A nanobody approaching this head decoration protein from an unclassified Flavobacterium faces a surface built largely of strands, where polar, charged and greasy side chains lie close together. The chemical problem is to cover the greasy ones without stranding polar groups that would otherwise bond to water.

Target, possibly a single domain of the protein: MSRIIGSFYMKKTEDGNLQGEYTNNEQFTVSTENSVLLVAGPEPYLGEYATTWREPDKVMHARLIVSAISAKDTNTYAKYKLVWSDLNNVPIYEGEAILAEGLLIGHFVSLP

Starting nanobody: QVQLQESGGGLVQAGGSLRLSCAASGNIFDESTTGWYRQAPGKEREFVAGIFWDGFILYADSVKGRFTISRDNAKNTVYLQMNSLKPEDTAVYYCAVQQLFPENLDEETQYWGQGTQVTVSS

A model of the two together, with the target as the first chain:
């Protein structure tokens, strides 16, 4: 069983988009991912994005939803949940992140 | 460096049409997206439509079915055909280019035009 597992960071640009980089267990280098904000959520970073990255043979397009994982006891978010879905709305990656140094920093794993 | 020039804005009655153009003065980057954004007074700038270098196209829900984005690669120009205009479409419209795969994220990766005013009267 082979899964893609990786890490990323993303920076929110002034237009609300995300500019980031990622790597994974199948590559030696760092690659870029760009997300265009489609629907803003109630907080910075939260929302729905159209995201794009390059694989060796093709450009990938997906829907990215960034949501909050709230602690029951607080009004603050401990973590962010990320779900990448293909253009048929089938989830293909999921991950979690924290907000640190003005960056969304986290991991992702491929979904079966 | 890329410089962008919008044109085609103006005053139009509700139900009317306008065609915006975004001409690039330099080479449009391969592996980039060109998009239209708008900002009405007192509101945040919002995405309207985008076209990727590989031909993938996106629209905001509020304009889907009324606006059409297209490009002419020979002229380095992206167009926004706006039909069935509503007073709610009144805004300054900006063209922007986003380089998708920069070698270094410290470099400028996004370029904006100066904006063109669209006013839709009832």
């Amino acid at each position: 069983m082979s899964r893609i597992i990786g890490s990323f960071y993303m920076k929110k640009t002034e237009d609300g988009n995300l500019q980031g980089e990622y790597t994974n267990n199948e590559q030696f280098t760092v690659s870029t991912e760009n997300s265009v904000l489609l629907v803003a959520g109630p907080e910075p970073y939260l929302g729905e994005y159209a995201t794009t990255w390059r694989e060796p043979d093709k450009v990938m397009h997906a829907r990215l939803i960034v949501s909050a994982i709230s602690a029951k006891d607080t009004n603050t978010y401990a973590k962010y949940k990320l779900v990448w879905s293909d253009l048929n709305n089938v989830p293909i990656y999921e991950g979690e992140a924290i907000l640190a140094e003005g960056l969304l920093i986290g991991h992702f794993v491929s979904l079966p | 460096q890329v410089q962008l020039q919008e044109s085609g804005g103006g005053l139009v009655q509700a139900g009317g049409s306008l065609r915006l153009s975004c001409a690039a003065s330099g080479n449009i980057f391969d592996e980039s997206t060109t998009g239209w954004y708008r900002q009405a007074p007192g509101k945040e700038r919002e995405f309207v439509a985008g076209i990727f270098w590989d031909g993938f196209i996106l629209y905001a829900d509020s304009v889907k079915g009324r606006f059409t984005i297209s490009r002419d690669n020979a002229k380095n120009t992206v167009y926004l055909q706006m039909n069935s205009l509503k007073p709610e479409d009144t805004a300054v419209y900006y063209c922007a280019v986003q380089q998708l795969f920069p070698e270094n994220l410290d470099e400028e990766t996004q370029y904006w035009g100066q904006g063109t005013q669209v006013t839709v009267s009832s």

All structures and binding outcomes here are computed predictions, and none has been measured. Numbering runs sequentially along each chain, without an antibody numbering scheme. Swapped residues always belong to the nanobody, whose binding loops are CDR1, CDR2 and CDR3.

Q: The starting design has no reliable pose, so its contacts are unknown. What comes of leucine in place of Thr33 in CDR1, with leucine in place of Gln99 and tyrosine in place of Phe101 in CDR3?

A: The variant is far superior by the score and becomes the current lead. Tyr101 hydrogen-bonds to target Thr52 and lies against Thr52, Trp53, Arg54 and Val59, while Leu33 and Leu99 only graze target Val36 and Asn34, respectively. A ring with a polar tip plausibly suits that mixed patch, but the swaps share the credit.

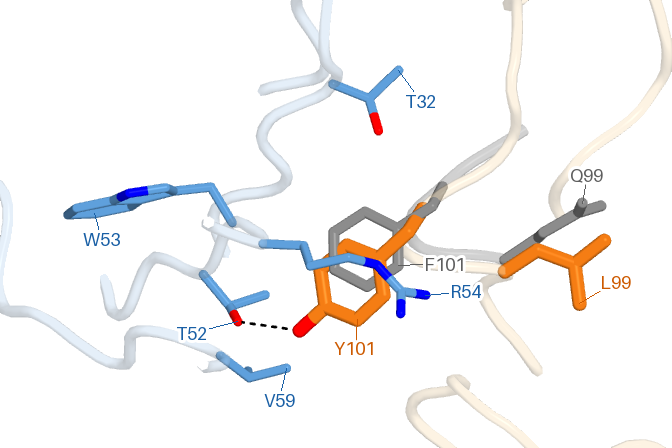
Tyrosine in place of Phe101 and leucine in place of Gln99 near target Thr52, Trp53 and Arg54, with old side chains gray, new ones orange and target residues blue. Each close-up shows one of several predicted models, with close polar atoms joined by dashes; the text counts only contacts that most of the models share.

Q: Leu58 in CDR2 rests on target Ala50, Tyr101 bonds to target Thr52, and Thr109 in CDR3 bonds to target Gln19. What about tyrosine in place of Leu58, phenylalanine in place of Tyr101 and aspartate in place of Thr109?

A: By the score, this is far inferior. Tyr58 adds contacts with target Leu38 and the Ala62 backbone, and Asp109 keeps the Gln19 bond, but Phe101 lets go of Thr52 and Val59. The missing hydroxyl may contribute, though it is not tested alone.

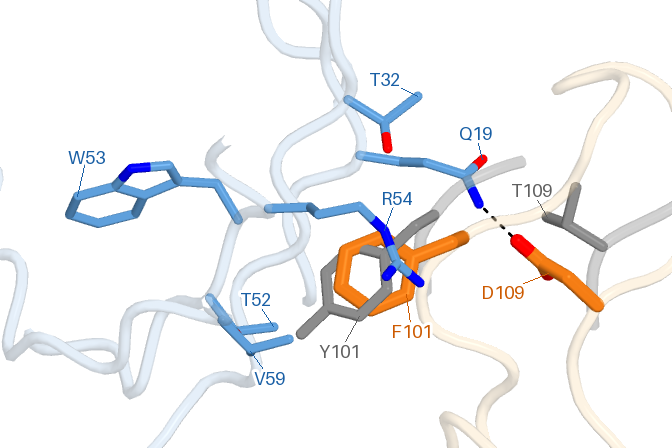
Phenylalanine in place of Tyr101 and aspartate in place of Thr109, with target Gln19, Thr52 and Arg54.

Q: Leu100 in CDR3 packs against target Asn34 and Thr52, and its backbone bonds to Thr32 and Asn34. How does asparagine in place of Leu100 fare?

A: It is far inferior by the score, and no dependable pose emerges. In this arrangement, leucine's packing probably steadies the loop's backbone bonds.

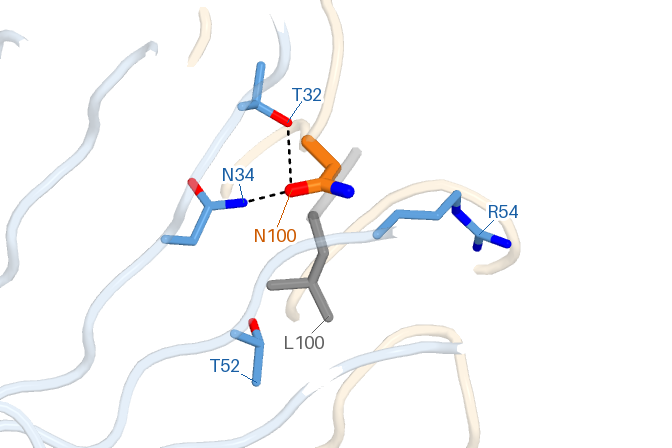
Asparagine in place of Leu100, with target Thr32, Asn34 and Thr52.

Q: Phe56 in CDR2 lies against target His61 and Leu87. What happens with histidine in place of Phe56?

A: The score marks it far inferior. His56 keeps both neighbours and adds a bond to His61, yet nanobody Tyr37, Phe47 and Leu58 lose their respective contacts with target Asn17, Val36 and Ala50. The local gain seems to come at the expense of the wider fit.

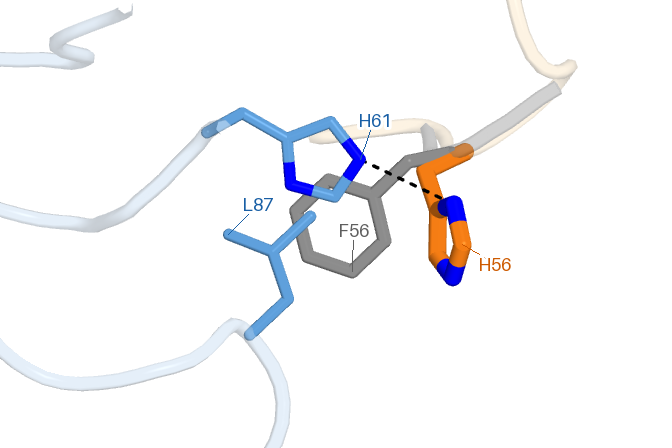
Histidine in place of Phe56 beside target His61 and Leu87, with the old binder laid onto the new pose.

Q: Tyr101 both covers and bonds to target Thr52. What does tryptophan in place of Tyr101 do?

A: The result is inferior by the score. Trp101 touches target Thr32, Trp53, Arg54 and Val59 but leaves Thr52, and the bonds from nanobody Leu100 to Thr32 and Thr109 to Gln19 disappear. The larger ring may push the loop out of position.

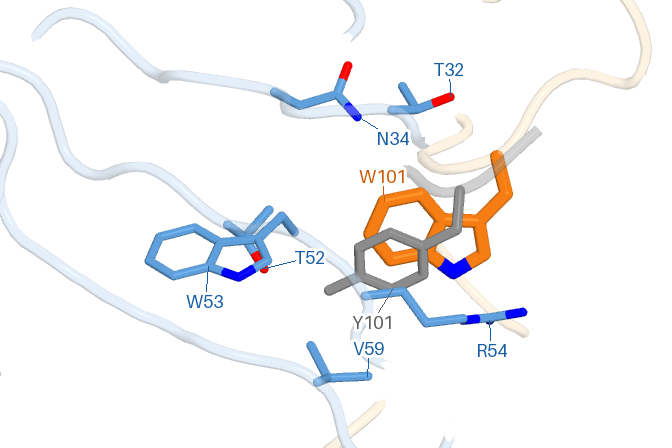
Tryptophan in place of Tyr101, with target Thr32, Thr52, Trp53 and Arg54.

Q: Leu58 touches target Ala50, while Leu100 sits on target Asn34 and Thr52. What follows from tryptophan in place of Leu58 and glutamine in place of Leu100?

A: This pair is far inferior by the score. Trp58 spreads over target Leu38, Ala50, Arg63 and Leu87, but Gln100 merely brushes the surface, without leucine's backbone bonds. Nanobody Glu31 also loses its salt bridge to target Arg54. Broader CDR2 contact apparently cannot offset a loosened CDR3.

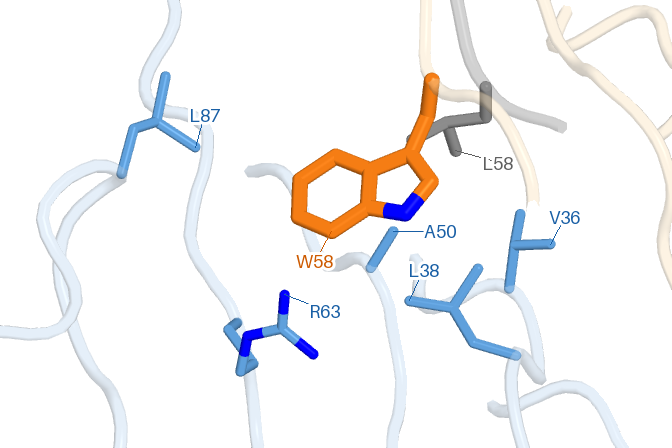
Tryptophan in place of Leu58, with target Leu38, Ala50, Arg63 and Leu87.

Q: Asp54 in CDR2 bonds to target His61, and Asn104 in CDR3 skims target Glu21. What about tyrosine in place of Asp54 and isoleucine in place of Asn104?

A: Far inferior by the score, the variant has no trustworthy pose. Both swaps replace small polar residues that often support turns, so either could disturb its loop.

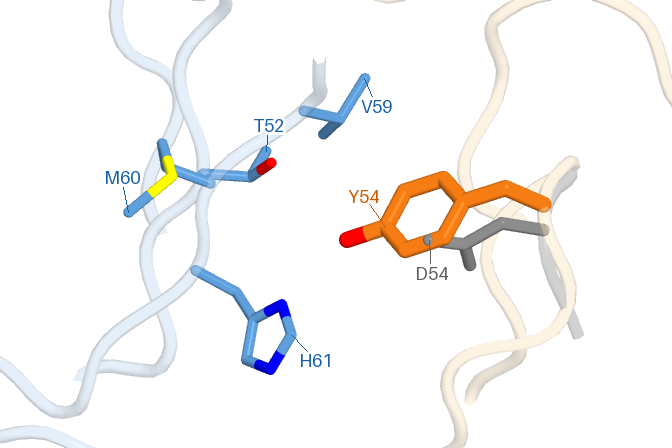
Tyrosine in place of Asp54, with target Thr52, Val59 and His61.

Q: Tyr101 covers the patch around target Trp53, and Pro102 in CDR3 rests on target Thr32. How do arginine in place of Tyr101 and leucine in place of Pro102 fare?

A: They are far inferior by the score. The pose shifts, Arg101 only grazes Thr32, and although Leu102 meets target Gln19 and Thr32, nanobody Leu105 leaves Gln19 and Glu21. Repulsion from target Arg54 and the loss of proline's rigidity are both plausible causes.

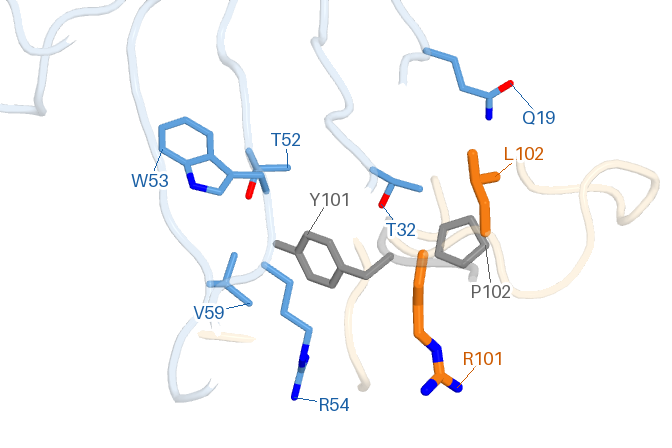
Arginine in place of Tyr101 and leucine in place of Pro102, with target Gln19, Thr32 and Arg54.

Q: Phe56 contacts target His61 and Leu87, and Leu100 contacts target Thr32, Asn34 and Thr52. What if histidine in place of Phe56 is combined with asparagine in place of Leu100?

A: The combination is superior by the score and becomes the current lead, although each swap alone was far inferior. The nanobody shifts: His56 touches target Leu87 and bonds to Asn88, Asn100 meets target Val59, and nanobody Ser32 engages target Thr52 and His61. The swaps seem to favor a new seating that neither supports alone.

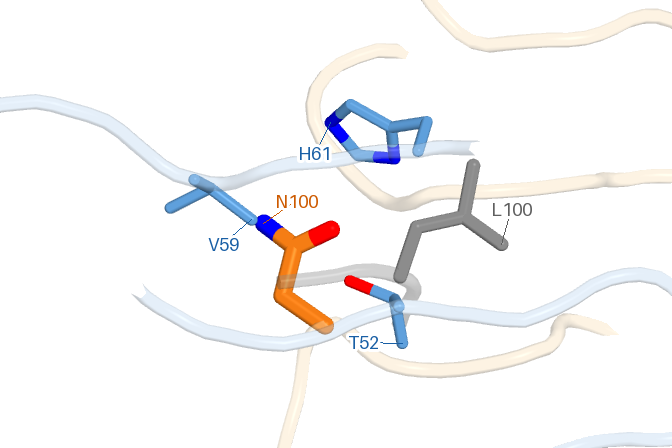
Asparagine in place of Leu100 near target Thr52, Val59 and His61, with the old binder laid onto the new pose.

Q: Leu58 now rests on target Leu38, and Glu103 in CDR3 forms a salt bridge with target Arg54. What comes of isoleucine in place of Leu58 and glutamine in place of Glu103?

A: The score is about level, so the current lead stays. Ile58 lightly touches target Leu38 and Arg63, and Gln103 has no lasting contact. The salt bridge appears dispensable, perhaps because water competes for such charges.

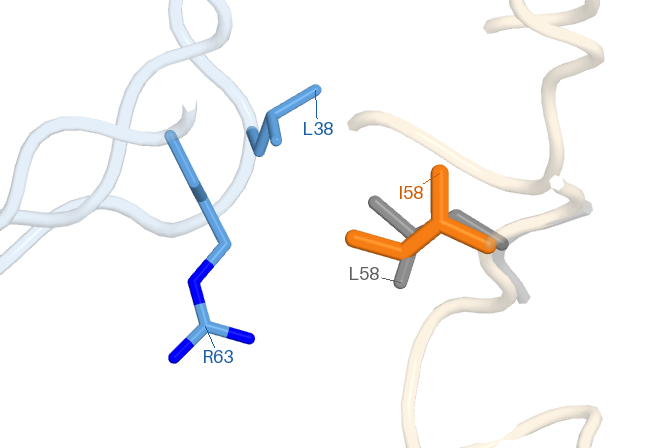
Isoleucine in place of Leu58, with target Leu38 and Arg63.

Q: Leu99 grazes target Asn34 and Thr52, Tyr101 covers its patch and now bonds to target Arg54, and Glu103 pairs with that arginine. What about histidine in place of Leu99, phenylalanine in place of Tyr101 and tyrosine in place of Glu103?

A: This variant is inferior by the score. His99 and Tyr103 find no steady partner, Phe101 keeps only Arg54 and Val59, and nanobody Ser32 loses its contacts. Retreat from target Thr52 may matter, but no single swap can be blamed.

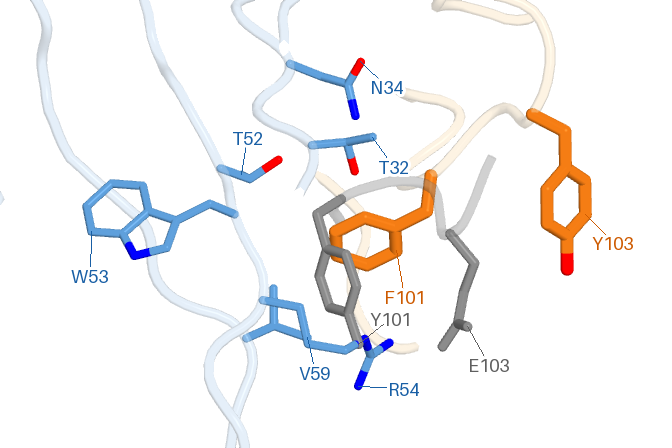
Phenylalanine in place of Tyr101 and tyrosine in place of Glu103, with target Thr52, Arg54 and Val59.

Q: Pro102 lies on target Thr32 and Asn34, and Leu105, also in CDR3, on target Glu21. What happens with threonine in place of Pro102 and phenylalanine in place of Leu105?

A: By the score, the pair is far inferior. Thr102 retains a backbone bond to Thr32 but not the packing, while Phe105 spreads across target Tyr9, Gln19, Gly20 and Glu21. Nanobody Ser32 again disengages, suggesting that a looser loop or a bulkier ring unsettles distant contacts.

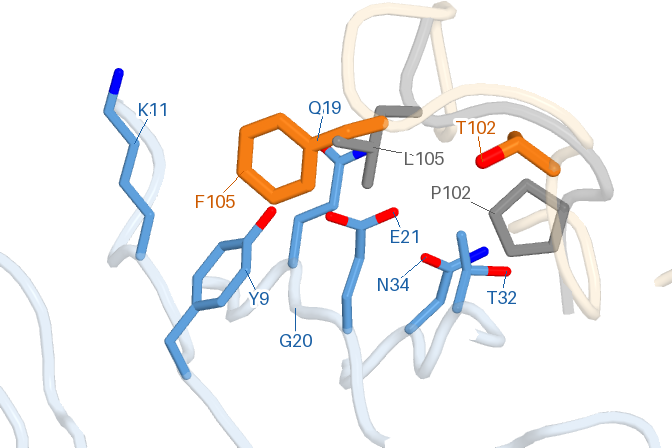
Phenylalanine in place of Leu105 and threonine in place of Pro102, with target Tyr9, Gln19, Glu21 and Thr32.

Q: The nanobody's Trp53 in CDR2 touches and bonds to target His61, while Tyr101 spans target Thr52, Trp53, Arg54 and Val59. How do tyrosine in place of Trp53 and asparagine in place of Tyr101 fare?

A: They roughly tie with the current lead, which is kept. Tyr53 touches His61 without the bond, while Asn101 bonds to target Thr32 and Asn34 and, through its backbone, to Arg54. This hints that position 101 needs no ring in this pose.

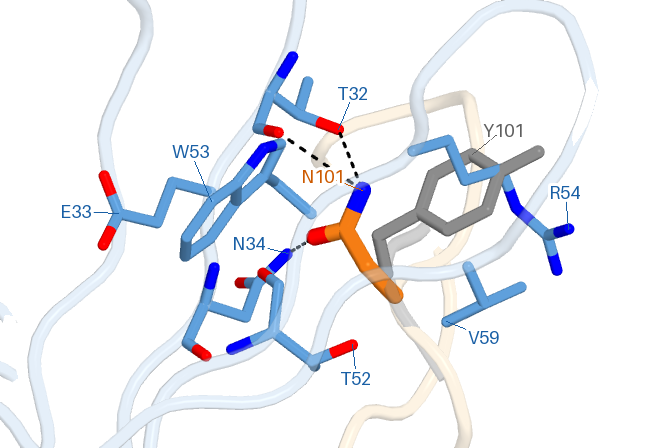
Asparagine in place of Tyr101, with target Thr32, Asn34, Thr52 and Arg54.

Q: Gln110 in CDR3 bonds to target Asn17 and lies against Val36. What does isoleucine in place of Gln110 do?

A: It proves inferior by the score. Ile110 makes only glancing contact with either residue. Glutamine probably fits because it has both the reach to meet valine and an amide to pair with asparagine.

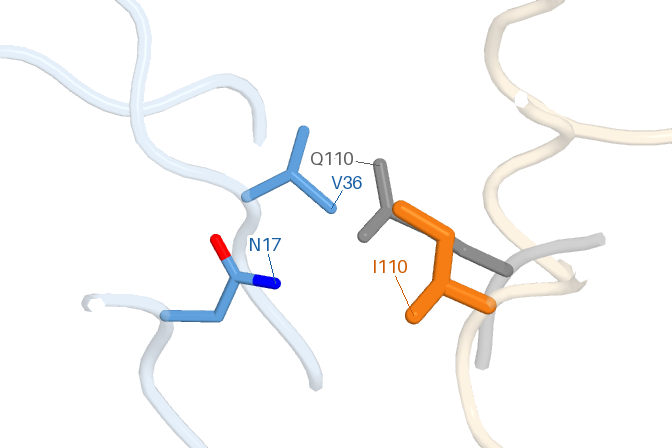
Isoleucine in place of Gln110, with target Asn17 and Val36.

Q: Asp54 now only brushes target Leu87. What follows from threonine in place of Asp54?

A: The variant is far inferior by the score and lacks a credible pose. So slight a contact does not explain this, and aspartate may instead help shape CDR2.

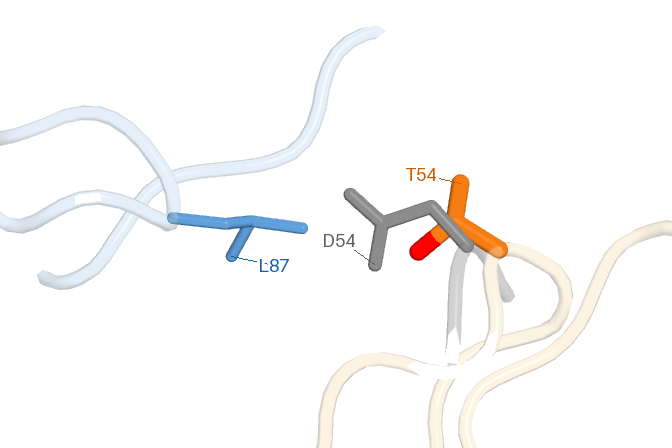
Threonine in place of Asp54, with target Leu87.

Q: Tyr101 lies across target Thr52, Trp53, Arg54 and Val59 and bonds to Arg54. What happens with alanine in place of Tyr101?

A: Superior by the score, this variant becomes the current lead. Ala101 still touches target Thr52, Trp53 and Arg54, and its backbone bonds to Thr52 and Arg54. In this pose, a small side chain probably lets the main chain settle closer to the strand.

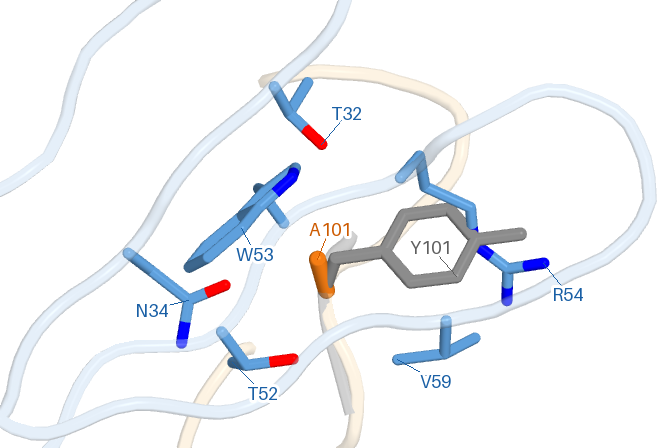
Alanine in place of Tyr101, with target Thr52, Trp53 and Arg54.

Q: Leu105 packs against target Gln19, Glu21 and Thr32, with a backbone bond to Gln19. What about isoleucine in place of Leu105?

A: The score hardly moves, and the current lead stands. Ile105 preserves those contacts and adds target Gly20, so either aliphatic shape seems to serve.

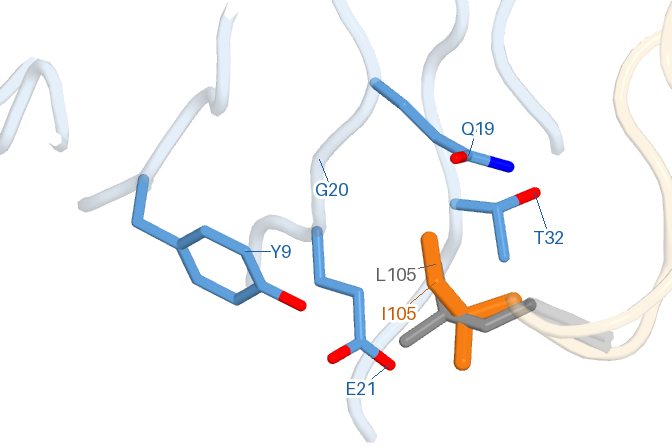
Isoleucine in place of Leu105, with target Gln19, Gly20, Glu21 and Thr32.

Q: Leu58 rests on target Leu38. How does phenylalanine in place of Leu58 fare?

A: It comes out inferior by the score. Phe58 reaches target Leu38, Val39 and Arg63, but nanobody Trp53 loses its bond to target His61. The extra bulk may displace CDR2, consistent with the other rings tried here.

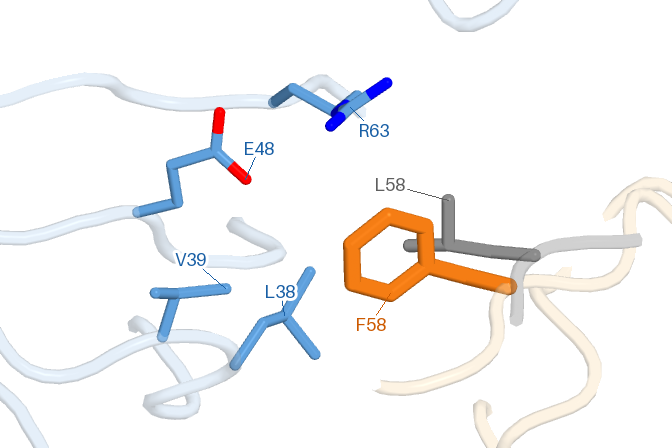
Phenylalanine in place of Leu58, with target Leu38, Val39 and Arg63.

Q: Ser32 in CDR1 touches target Thr52 and bonds to His61, while Ala101 nestles against target Thr52, Trp53 and Arg54. What comes of glycine in place of Ser32 and leucine in place of Ala101?

A: The score rates this far inferior, and no reliable pose is found. Glycine removes a bonding hydroxyl and leucine may crowd the backbone's approach, but their effects cannot be separated.

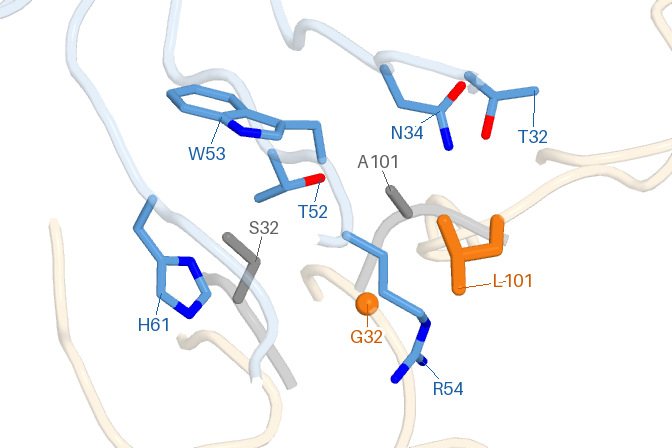
Leucine in place of Ala101 and glycine in place of Ser32, with target Thr52, Arg54 and His61.

The best design overall carries Leu33, His56, Leu99, Asn100 and Ala101. It is far superior to the start by the score, and its interface is predicted with confidence.

Final nanobody: QVQLQESGGGLVQAGGSLRLSCAASGNIFDESLTGWYRQAPGKEREFVAGIFWDGHILYADSVKGRFTISRDNAKNTVYLQMNSLKPEDTAVYYCAVQLNAPENLDEETQYWGQGTQVTVSS

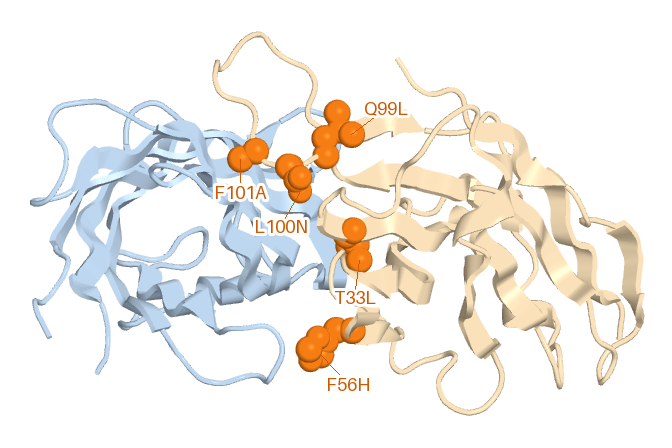
The whole final complex, with the target pale blue, the binder pale orange and side chains that differ from the start as orange spheres.

For this target, the predictions favor a CDR3 whose backbone lies close to the strands. That means alanine at 101 against target Thr52, Trp53 and Arg54, proline at 102 by target Thr32, and leucine or isoleucine at 105 by target Gln19 and Glu21. Glutamines supply side-chain bonds, Gln98 to the backbone of target Asn34 and Ala50, and Gln110 to target Asn17.

Elsewhere, the favored design presents Ser32 and Trp53 as hydrogen-bonding partners for target His61, Phe52 to cover target Ala50 and Leu87, and Phe47 and a modest aliphatic residue at 58 to cover target Leu38. His56 and Asn100 are favored only as a pair. The predictions argue against rings at 58, a greasy replacement for Gln110, replacing Asp54 and, in the final pose, bulk at 101.